# Designing a minibinder against RimM

The target is ribosome maturation factor RimM from Actinomycetota.

Target sequence: MDLVVGRVVKAHGITGEVVVEVRTDDPDSRFAPGVRLRGRPGRGDGPEREFVVESSRPHSGRLLVRLAGIEDRTAAEALRGILFVIDSADLPPIEDPDEFYDHQLEGLRVRTVDGREVGTVSEVLHTAAGELLAVRAGEREVLVPFVREIVPTVSLKERTIEIDPPDGLLELG

Starting binder: KRLKVFYLFFQLFLKNFSLFRRYFSIEIKRTRNGDGREVIKIYFRDKERGIDAFPFPLPLPPRGPDSRVKRHVAQPEEEEQ

A model of the two together, with the target as the first chain:
Amino acid sequence: MDLVVGRVVKAHGITGEVVVEVRTDDPDSRFAPGVRLRGRPGRGDGPEREFVVESSRPHSGRLLVRLAGIEDRTAAEALRGILFVIDSADLPPIEDPDEFYDHQLEGLRVRTVDGREVGTVSEVLHTAAGELLAVRAGEREVLVPFVREIVPTVSLKERTIEIDPPDGLLELG
Amino acid sequence: KRLKVFYLFFQLFLKNFSLFRRYFSIEIKRTRNGDGREVIKIYFRDKERGIDAFPFPLPLPPRGPDSRVKRHVAQPEEEEQ
């Protein structure tokens, strides 16, 4: 699936740098030198372009990005509104068996360890105190702490999650 | 400050959930504050005494599409503080 990691806001200076609004949680990796990015027009269905990052640096809460072959202000200004996109399949593999990309968990079917169907993961919620899975069960929502005692099984292959919920978790108050 | 103490307590609760589930039932809800922002509220009920803990609102900051999430393991040595 396509993930938007940034948007070109404007040219910066006269040597081809662009100001990029950051839309990724990991700009250091997504805009590292040598990274290949697809650029999609912000409006309409124009053709995608490919870019290679030469450098990036922080700038007032955004990034200054230098792209291969973009060497003057005229070329940089032509990129205004471009959305930088990556394919989720091209993200680095996660080697930790307890770590996932949020999008890998979204859409997984959730059931209890005793086989009761609960619903489907709609969202991963990130709080200062930990992460929760939002599970849609019809018109209801169940929030499940993402901890091994409550979520003993995650199978990306079977597209399923098993939970062992404490009392009260699946019952609305 | 009270917020920092409650935050630390909740993190310890999540890391030690297997112990706490024996004594408490838990309810977790997504709601909106008076300013329209979404928050998570967590309620604890003492199974023997029937006493509820007060809700502890946790803000939900925006996330990028490539966000990563880790399932916490009950290994207190990693989260000793």
């Amino acid at each position: 699936m396509d993930l938007v990691v940034g948007r070109v806001v404007k040219a910066h200076g006269i040597t081809g740098e662009v100001v990029v609004e950051v839309r990724t949680d990991d700009p250091d990796s997504r805009f590292a030198p040598g990274v290949r990015l697809r650029g999609r027009p912000g409006r309409g269905d124009g053709p995608e372009r490919e870019f290679v990052v030469e450098s990036s640096r922080p700038h007032s809460g955004r990034l200054l990005v230098r792209l291969a072959g973009i060497e003057d202000r005229t070329a940089a200004e032509a990129l205004r509104g471009i959305l930088f996109v990556i394919d989720s399949a091209d993200l680095p593999p996660i080697e930790d068996p307890d770590e996932f990309y949020d999008h890998q968990l979204e859409g997984l079917r959730v059931r209890t360890v005793d086989g009761r169907e609960v619903g489907t993961v709609s969202e991963v919620l990130h709080t200062a105190a930990g992460e929760l899975l939002a599970v849609r069960a019809g018109e209801r929502e169940v929030l499940v702490p993402f901890v091994r005692e409550i979520v003993p099984t995650v199978s990306l292959k079977e597209r399923t999650i098993e939970i062992d919920p404490p009392d009260g978790l699946l019952e609305l108050g | 400050k009270r917020l920092k103490v409650f935050y630390l307590f909740f993190q310890l609760f999540l890391k030690n959930f297997s112990l706490f589930r024996r004594y408490f039932s838990i309810e977790i809800k997504r709601t909106r504050n008076g300013d329209g922002r979404e928050v998570i509220k967590i309620y604890f009920r003492d199974k023997e005494r029937g006493i509820d803990a007060f809700p502890f609102p946790l803000p939900l900051p925006p996330r990028g599409p490539d966000s990563r999430v880790k399932r916490h393991v009950a290994q207190p040595e990693e989260e000793e503080q």

Every effect on binding described here is a computational judgement of a predicted structure, and neither structures nor outcomes are measured.

## The binder's C-terminal segment and its neighbors

The first variant combines Arg21Ile, Asp66Leu and Ser67Lys in the binder. On the target, Arg21 pairs with Asp164, Asp66 engages Thr24, Asp25, Arg30 and Leu91, and Ser67 hydrogen-bonds to Asp25. The modelled interface deteriorates. Both salt bridges go, although Lys67 packs against target Asp25 and His126. The lost polar contacts may outweigh that packing.

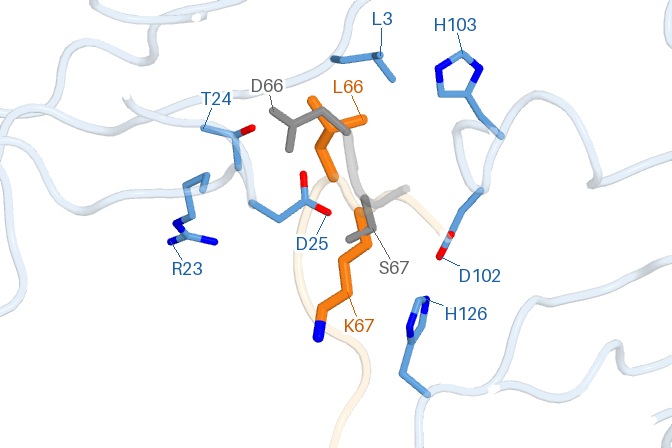
Asp66Leu and Ser67Lys near target Thr24, Asp25 and His126, with old side chains gray, new ones orange and target residues blue. Each close-up shows one of several predicted models, with close polar atoms joined by dashes; the text counts only contacts that most of the models share.

Arg71Leu replaces a side chain that pairs with target Asp98 and hydrogen-bonds to the backbone of Val151 and Pro152. This is computed to be unfavorable. Leucine keeps the packing but makes none of those polar side-chain contacts, suggesting that filling the space is not enough.

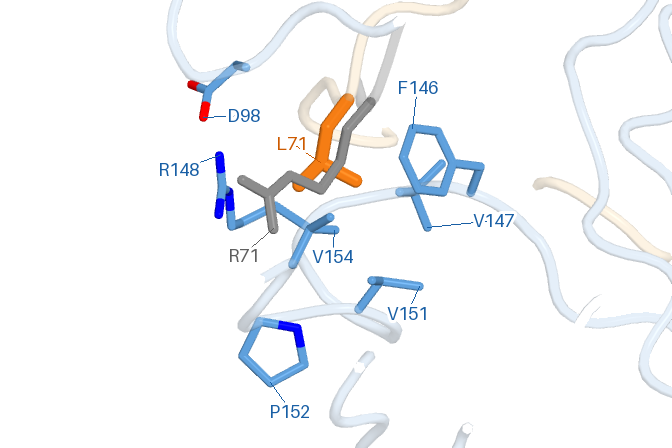
Arg71Leu beside target Asp98, Val151 and Pro152.

Next come Pro65Tyr, Asp66Tyr and Val69Met. Pro65 rests on target Leu3, Asp66 bonds to Thr24, and Val69 sits among Phe100, Val124, Glu131 and Phe146. The modelled interface worsens. Met69 reaches target Leu105, but Tyr66 gives up aspartate's bonds and binder Arg63 loses its salt bridge to Asp25, so a disturbed loop is plausible.

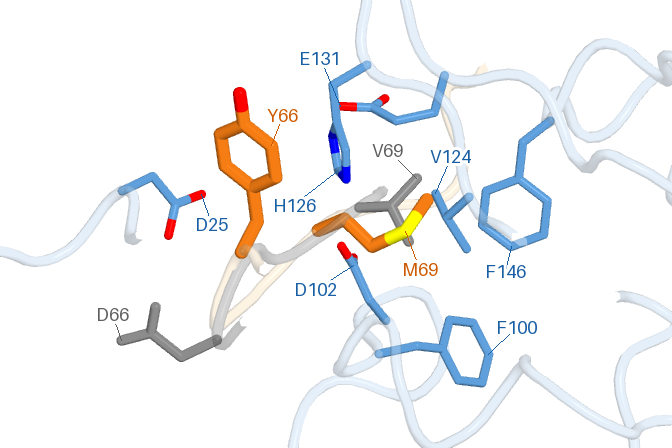
Val69Met and Asp66Tyr with target Asp25, Phe100, His126 and Phe146.

Another variant makes Tyr7Arg, Ser25Asp, His72Arg and Val73Ser. Originally these positions touch target Ala128 and Ala129, Asp167, Phe146 through Arg148, and Arg148, respectively. The modelled interface improves, and this becomes the parent, the design that further changes build on. Ser73 hydrogen-bonds to target Glu149, while binder Leu3 and Phe6 settle onto Ala128 and Ala129. Either gain could help, but no single change can be credited.

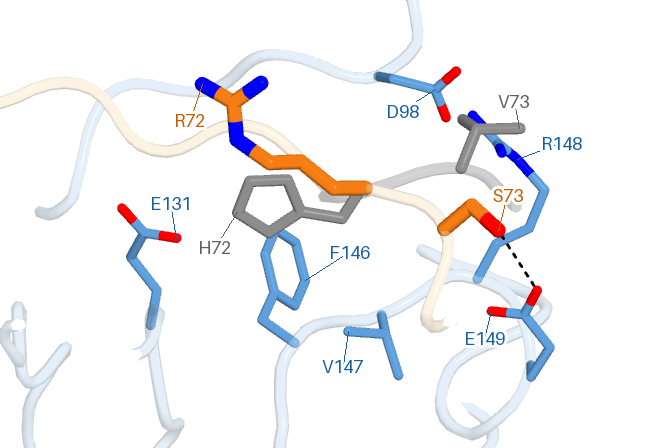
His72Arg and Val73Ser beside target Arg148 and Glu149.

Gly64His, Asp66Tyr and Ala74Lys alter the glycine whose backbone bonds to target Asp25, the aspartate at Thr24, and an alanine lying on Val147. The combination is computed to be unfavorable. Lys74 adds packing on target Glu149, but His64 and Tyr66 only graze the surface, probably fitting this loop poorly.

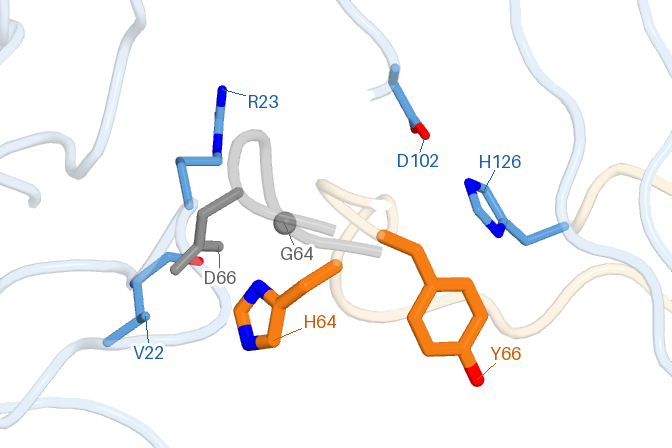
Asp66Tyr and Gly64His near target Val22, Arg23 and Asp102, with the old binder laid onto the new pose.

Ser67Ala, Lys70Arg and Arg72Phe affect contacts with target Asp25, Asp96 and the Arg148 backbone, respectively. The modelled interface is essentially unchanged, so the parent stays. Arg70 preserves the salt bridge, and positions 67 and 72 keep their backbone bonds, which may explain the tolerance.

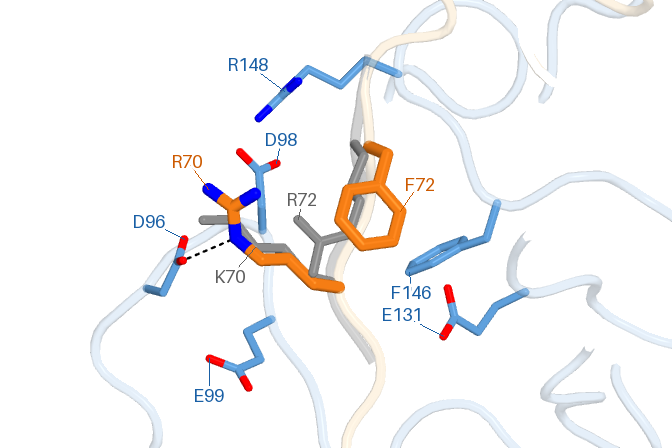
Lys70Arg and Arg72Phe with target Asp96, Phe146 and Arg148.

Asp66Lys reverses the charge of the residue engaging target Thr24, Asp25, Arg30 and Leu91. On its own, it makes the modelled interface deteriorate. Lys66 packs only on target His126, and binder Arg63 loses its salt bridge. The aspartate apparently helps position the surrounding loop.

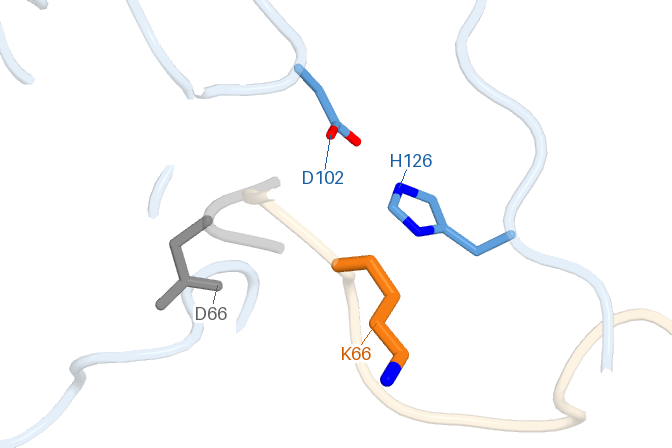
Asp66Lys near target Asp102 and His126, with the old binder laid onto the new pose.

Leu3Val, Phe17Leu and Arg71Val shrink binder residues that touch target Ala128, the Pro166 region, and Asp98 and Val151, respectively. The computed effect is unfavorable. Val3 hardly reaches Ala128, Leu17 loses Pro166, and Val71 loses the salt bridge and side-chain hydrogen bonds. Any of these could contribute.

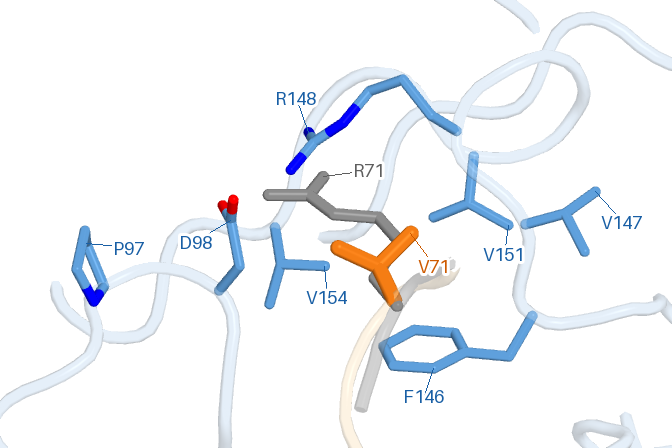
Arg71Val with target Asp98, Phe146 and Val151.

Arg63His, Asp66Glu and Arg68Asn replace the binder's salt-bridge partners for target Asp25, Arg30 and Glu99. The modelled interface holds level, and the parent is kept. All those bridges disappear, but Glu66 retains the contacts with Thr24, Leu91 and the Asp25 backbone, and Asn68 hydrogen-bonds to Glu99. Hydrogen bonding and fit may matter more here than charge pairing.

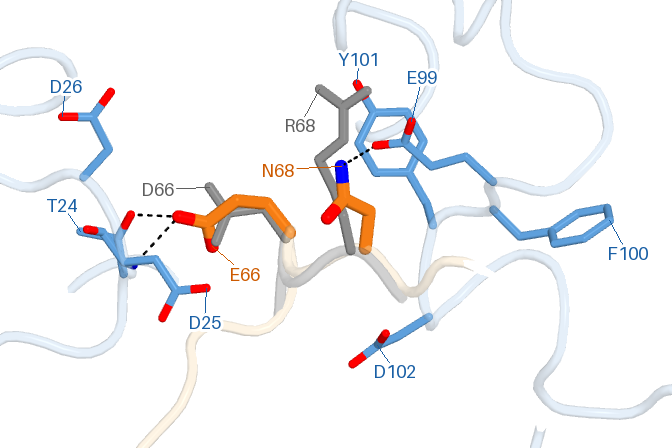
Asp66Glu and Arg68Asn with target Thr24, Asp25, Glu99 and Tyr101.

## The helix, central strands and adjoining loops

Phe6Ser, Phe17Leu and Ser67Gly remove rings lying on target Ala128 and Ala129 and on the Pro166 region, plus the hydroxyl bonded to Asp25. The modelled interface deteriorates. Ser6 scarcely meets Ala129, and Leu17 loses Pro166 and Gly168. Reduced packing by the helix is a likely cause.

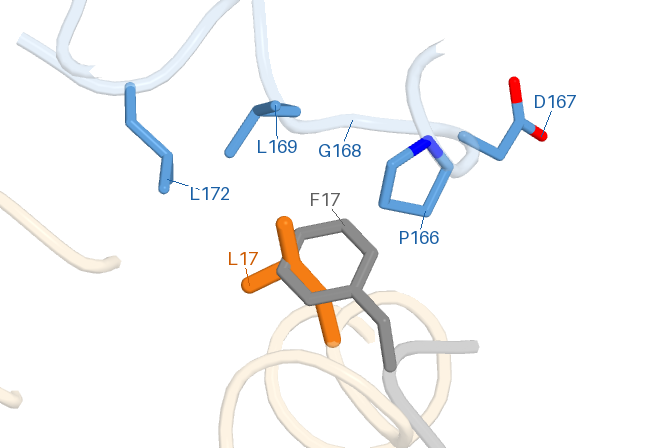
Phe17Leu beside target Pro166, Gly168 and Leu169.

Ile40Val trims a binder strand residue that packs on target Leu132 and Leu143. It is computed to be favorable and is carried forward. Val40 touches Thr127 and Leu143, and binder Phe13 gains Leu169. The smaller side chain may let the surfaces settle differently, though other contacts are lost and the reason is unclear.

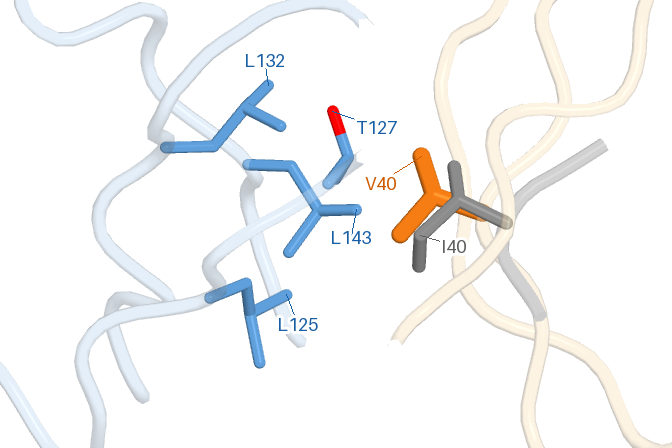
Ile40Val among target Thr127, Leu132 and Leu143.

The next variant has Leu60Met, Ser67Ala and Arg71Asn. Leu60 covers target Leu125 and Thr127, Ser67 bonds to Asp25, and Arg71 spans Asp98 and the Val151 backbone. The modelled interface improves, giving a new parent. Met60 keeps its partners, Ala67 packs on target His126, and Asn71 hydrogen-bonds to the backbone of Arg148 and Val151. Leucine and valine cannot make such bonds, which may be why asparagine suits the site, although its effect is not isolated.

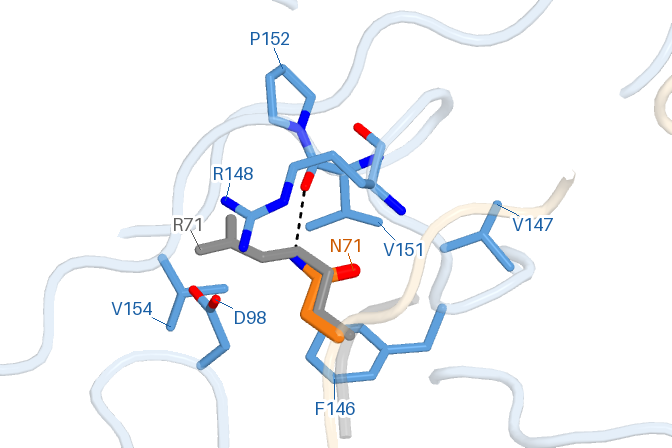
Arg71Asn with target Asp98, Arg148 and Val151.

Phe10Asp, Leu14Val and Asp66Ser change two helix residues resting on target Pro145, along with the aspartate at Thr24. The modelled interface deteriorates sharply. Both helix positions lose Pro145, binder Leu3 and Phe6 leave the Ala128 loop, and Ser66 keeps only its Thr24 bond. A carboxylate facing a nonpolar patch probably helps unseat the helix.

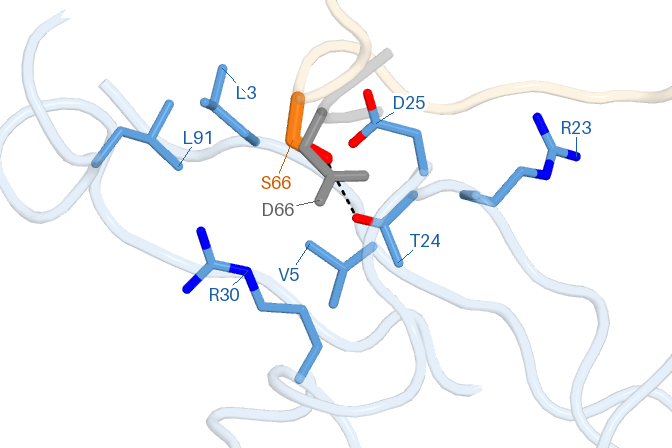
Asp66Ser near target Thr24, Asp25, Arg30 and Leu91.

Leu3Val, Arg7Val and Arg21Ser shorten helix residues touching target Ala128, Ala129 and Gly168, respectively. This is computed to be strongly unfavorable. Val7 packs on both alanines, but Val3 and Ser21 have no stable partners, and binder Phe6 and Phe10 lose packing. The helix seems to shift out of place.

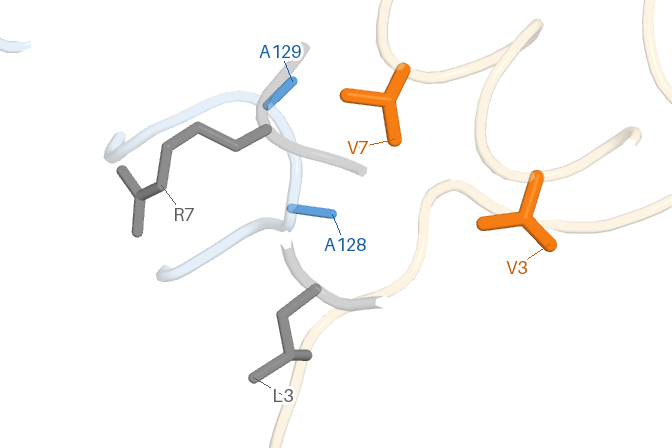
Arg7Val and Leu3Val by target Ala128 and Ala129, with the old binder laid onto the new pose.

Pro59Val alters a binder loop residue that packs on target Ala128 and shares a backbone hydrogen bond with it. A large deterioration of the modelled interface follows. Valine keeps the bond but not the packing, and binder Phe13, Val40 and Arg63 also lose contacts. Proline's ring probably holds the loop in a shape that supports the wider interface.

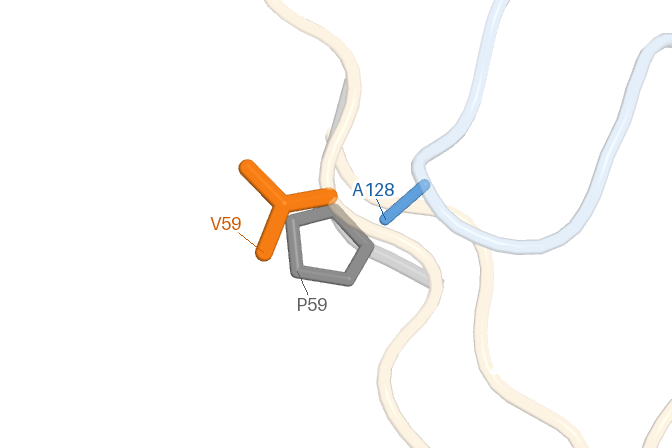
Pro59Val beside target Ala128.

Phe17Tyr adds a hydroxyl to the ring lying on target Pro166, Gly168 and Leu169. The computed effect is neutral, and phenylalanine stays. Tyr17 hydrogen-bonds to the backbone of Gly168 and Leu169, perhaps only repaying the cost of taking those polar groups out of water.

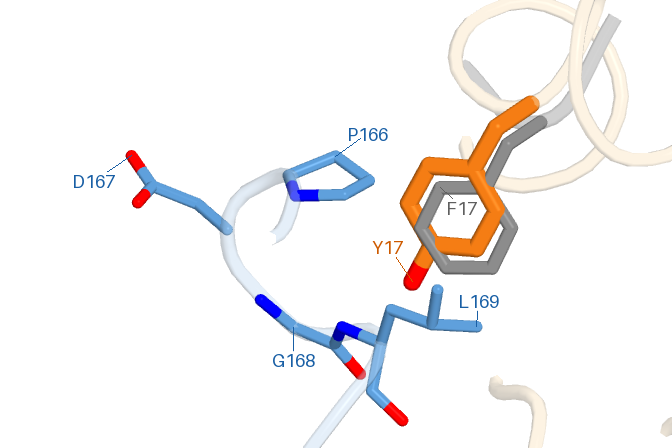
Phe17Tyr with target Pro166, Gly168 and Leu169.

In Arg7Gln, Lys29Glu and Lys70Arg, the old residues pack on target Ala129, brush Leu143 and pair with Asp96, respectively. The modelled interface gets worse. Arg70 adds a salt bridge to target Glu99, but binder Phe6 loses both alanines and Phe10 loses Pro145. Since Lys70Arg appeared earlier in a neutral variant, the other changes are likelier causes.

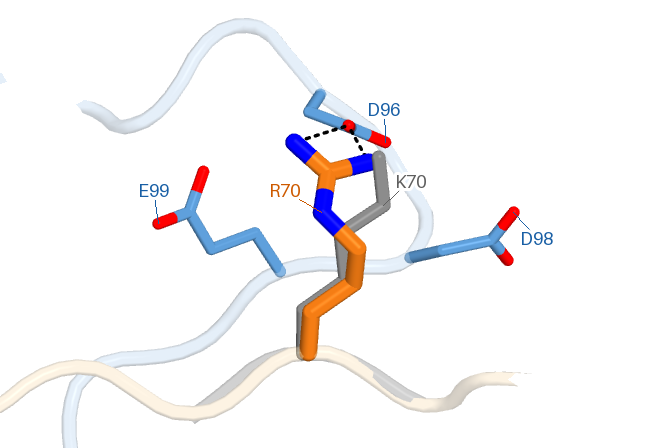
Lys70Arg with target Asp96, Asp98 and Glu99.

## What RimM wants from a binder

The best design carries Tyr7Arg, Ser25Asp, Ile40Val, Leu60Met, Ser67Ala, Arg71Asn, His72Arg and Val73Ser. Its modelled interface is far better than the starting one and is predicted with confidence.

Final binder: KRLKVFRLFFQLFLKNFSLFRRYFDIEIKRTRNGDGREVVKIYFRDKERGIDAFPFPLPMPPRGPDARVKNRSAQPEEEEQ

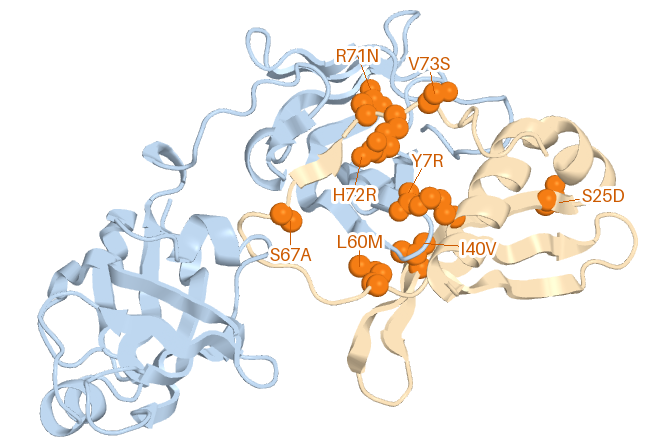
The whole final complex, with the target pale blue, the binder pale orange and side chains that differ from the start as orange spheres.

The predictions favor large nonpolar side chains along the binder's helix: Leu3 and Phe6 on target Ala128 and Ala129, Phe10 and Leu14 on Pro145, and an aromatic ring at 17 against Pro166 and Leu169. Most of this evidence comes from combined changes. Single changes support valine at 40, against target Thr127 and Leu143, and especially proline at 59, against Ala128.

In the C-terminal segment, they favor an acidic side chain at binder position 66 that reaches target Thr24 and the Asp25 backbone, and a hydrogen-bond donor at 71 for the Val151 backbone. Between these, the binder's backbone pairs with target Asp102, Phe100 and Asp98, and several salt bridges look replaceable.

The changes to avoid, on these predictions, are shrinking the helix's contact residues, putting a charge at 10, replacing Pro59, placing a positive or bulky hydrophobic residue at 66, and using a purely nonpolar side chain at 71.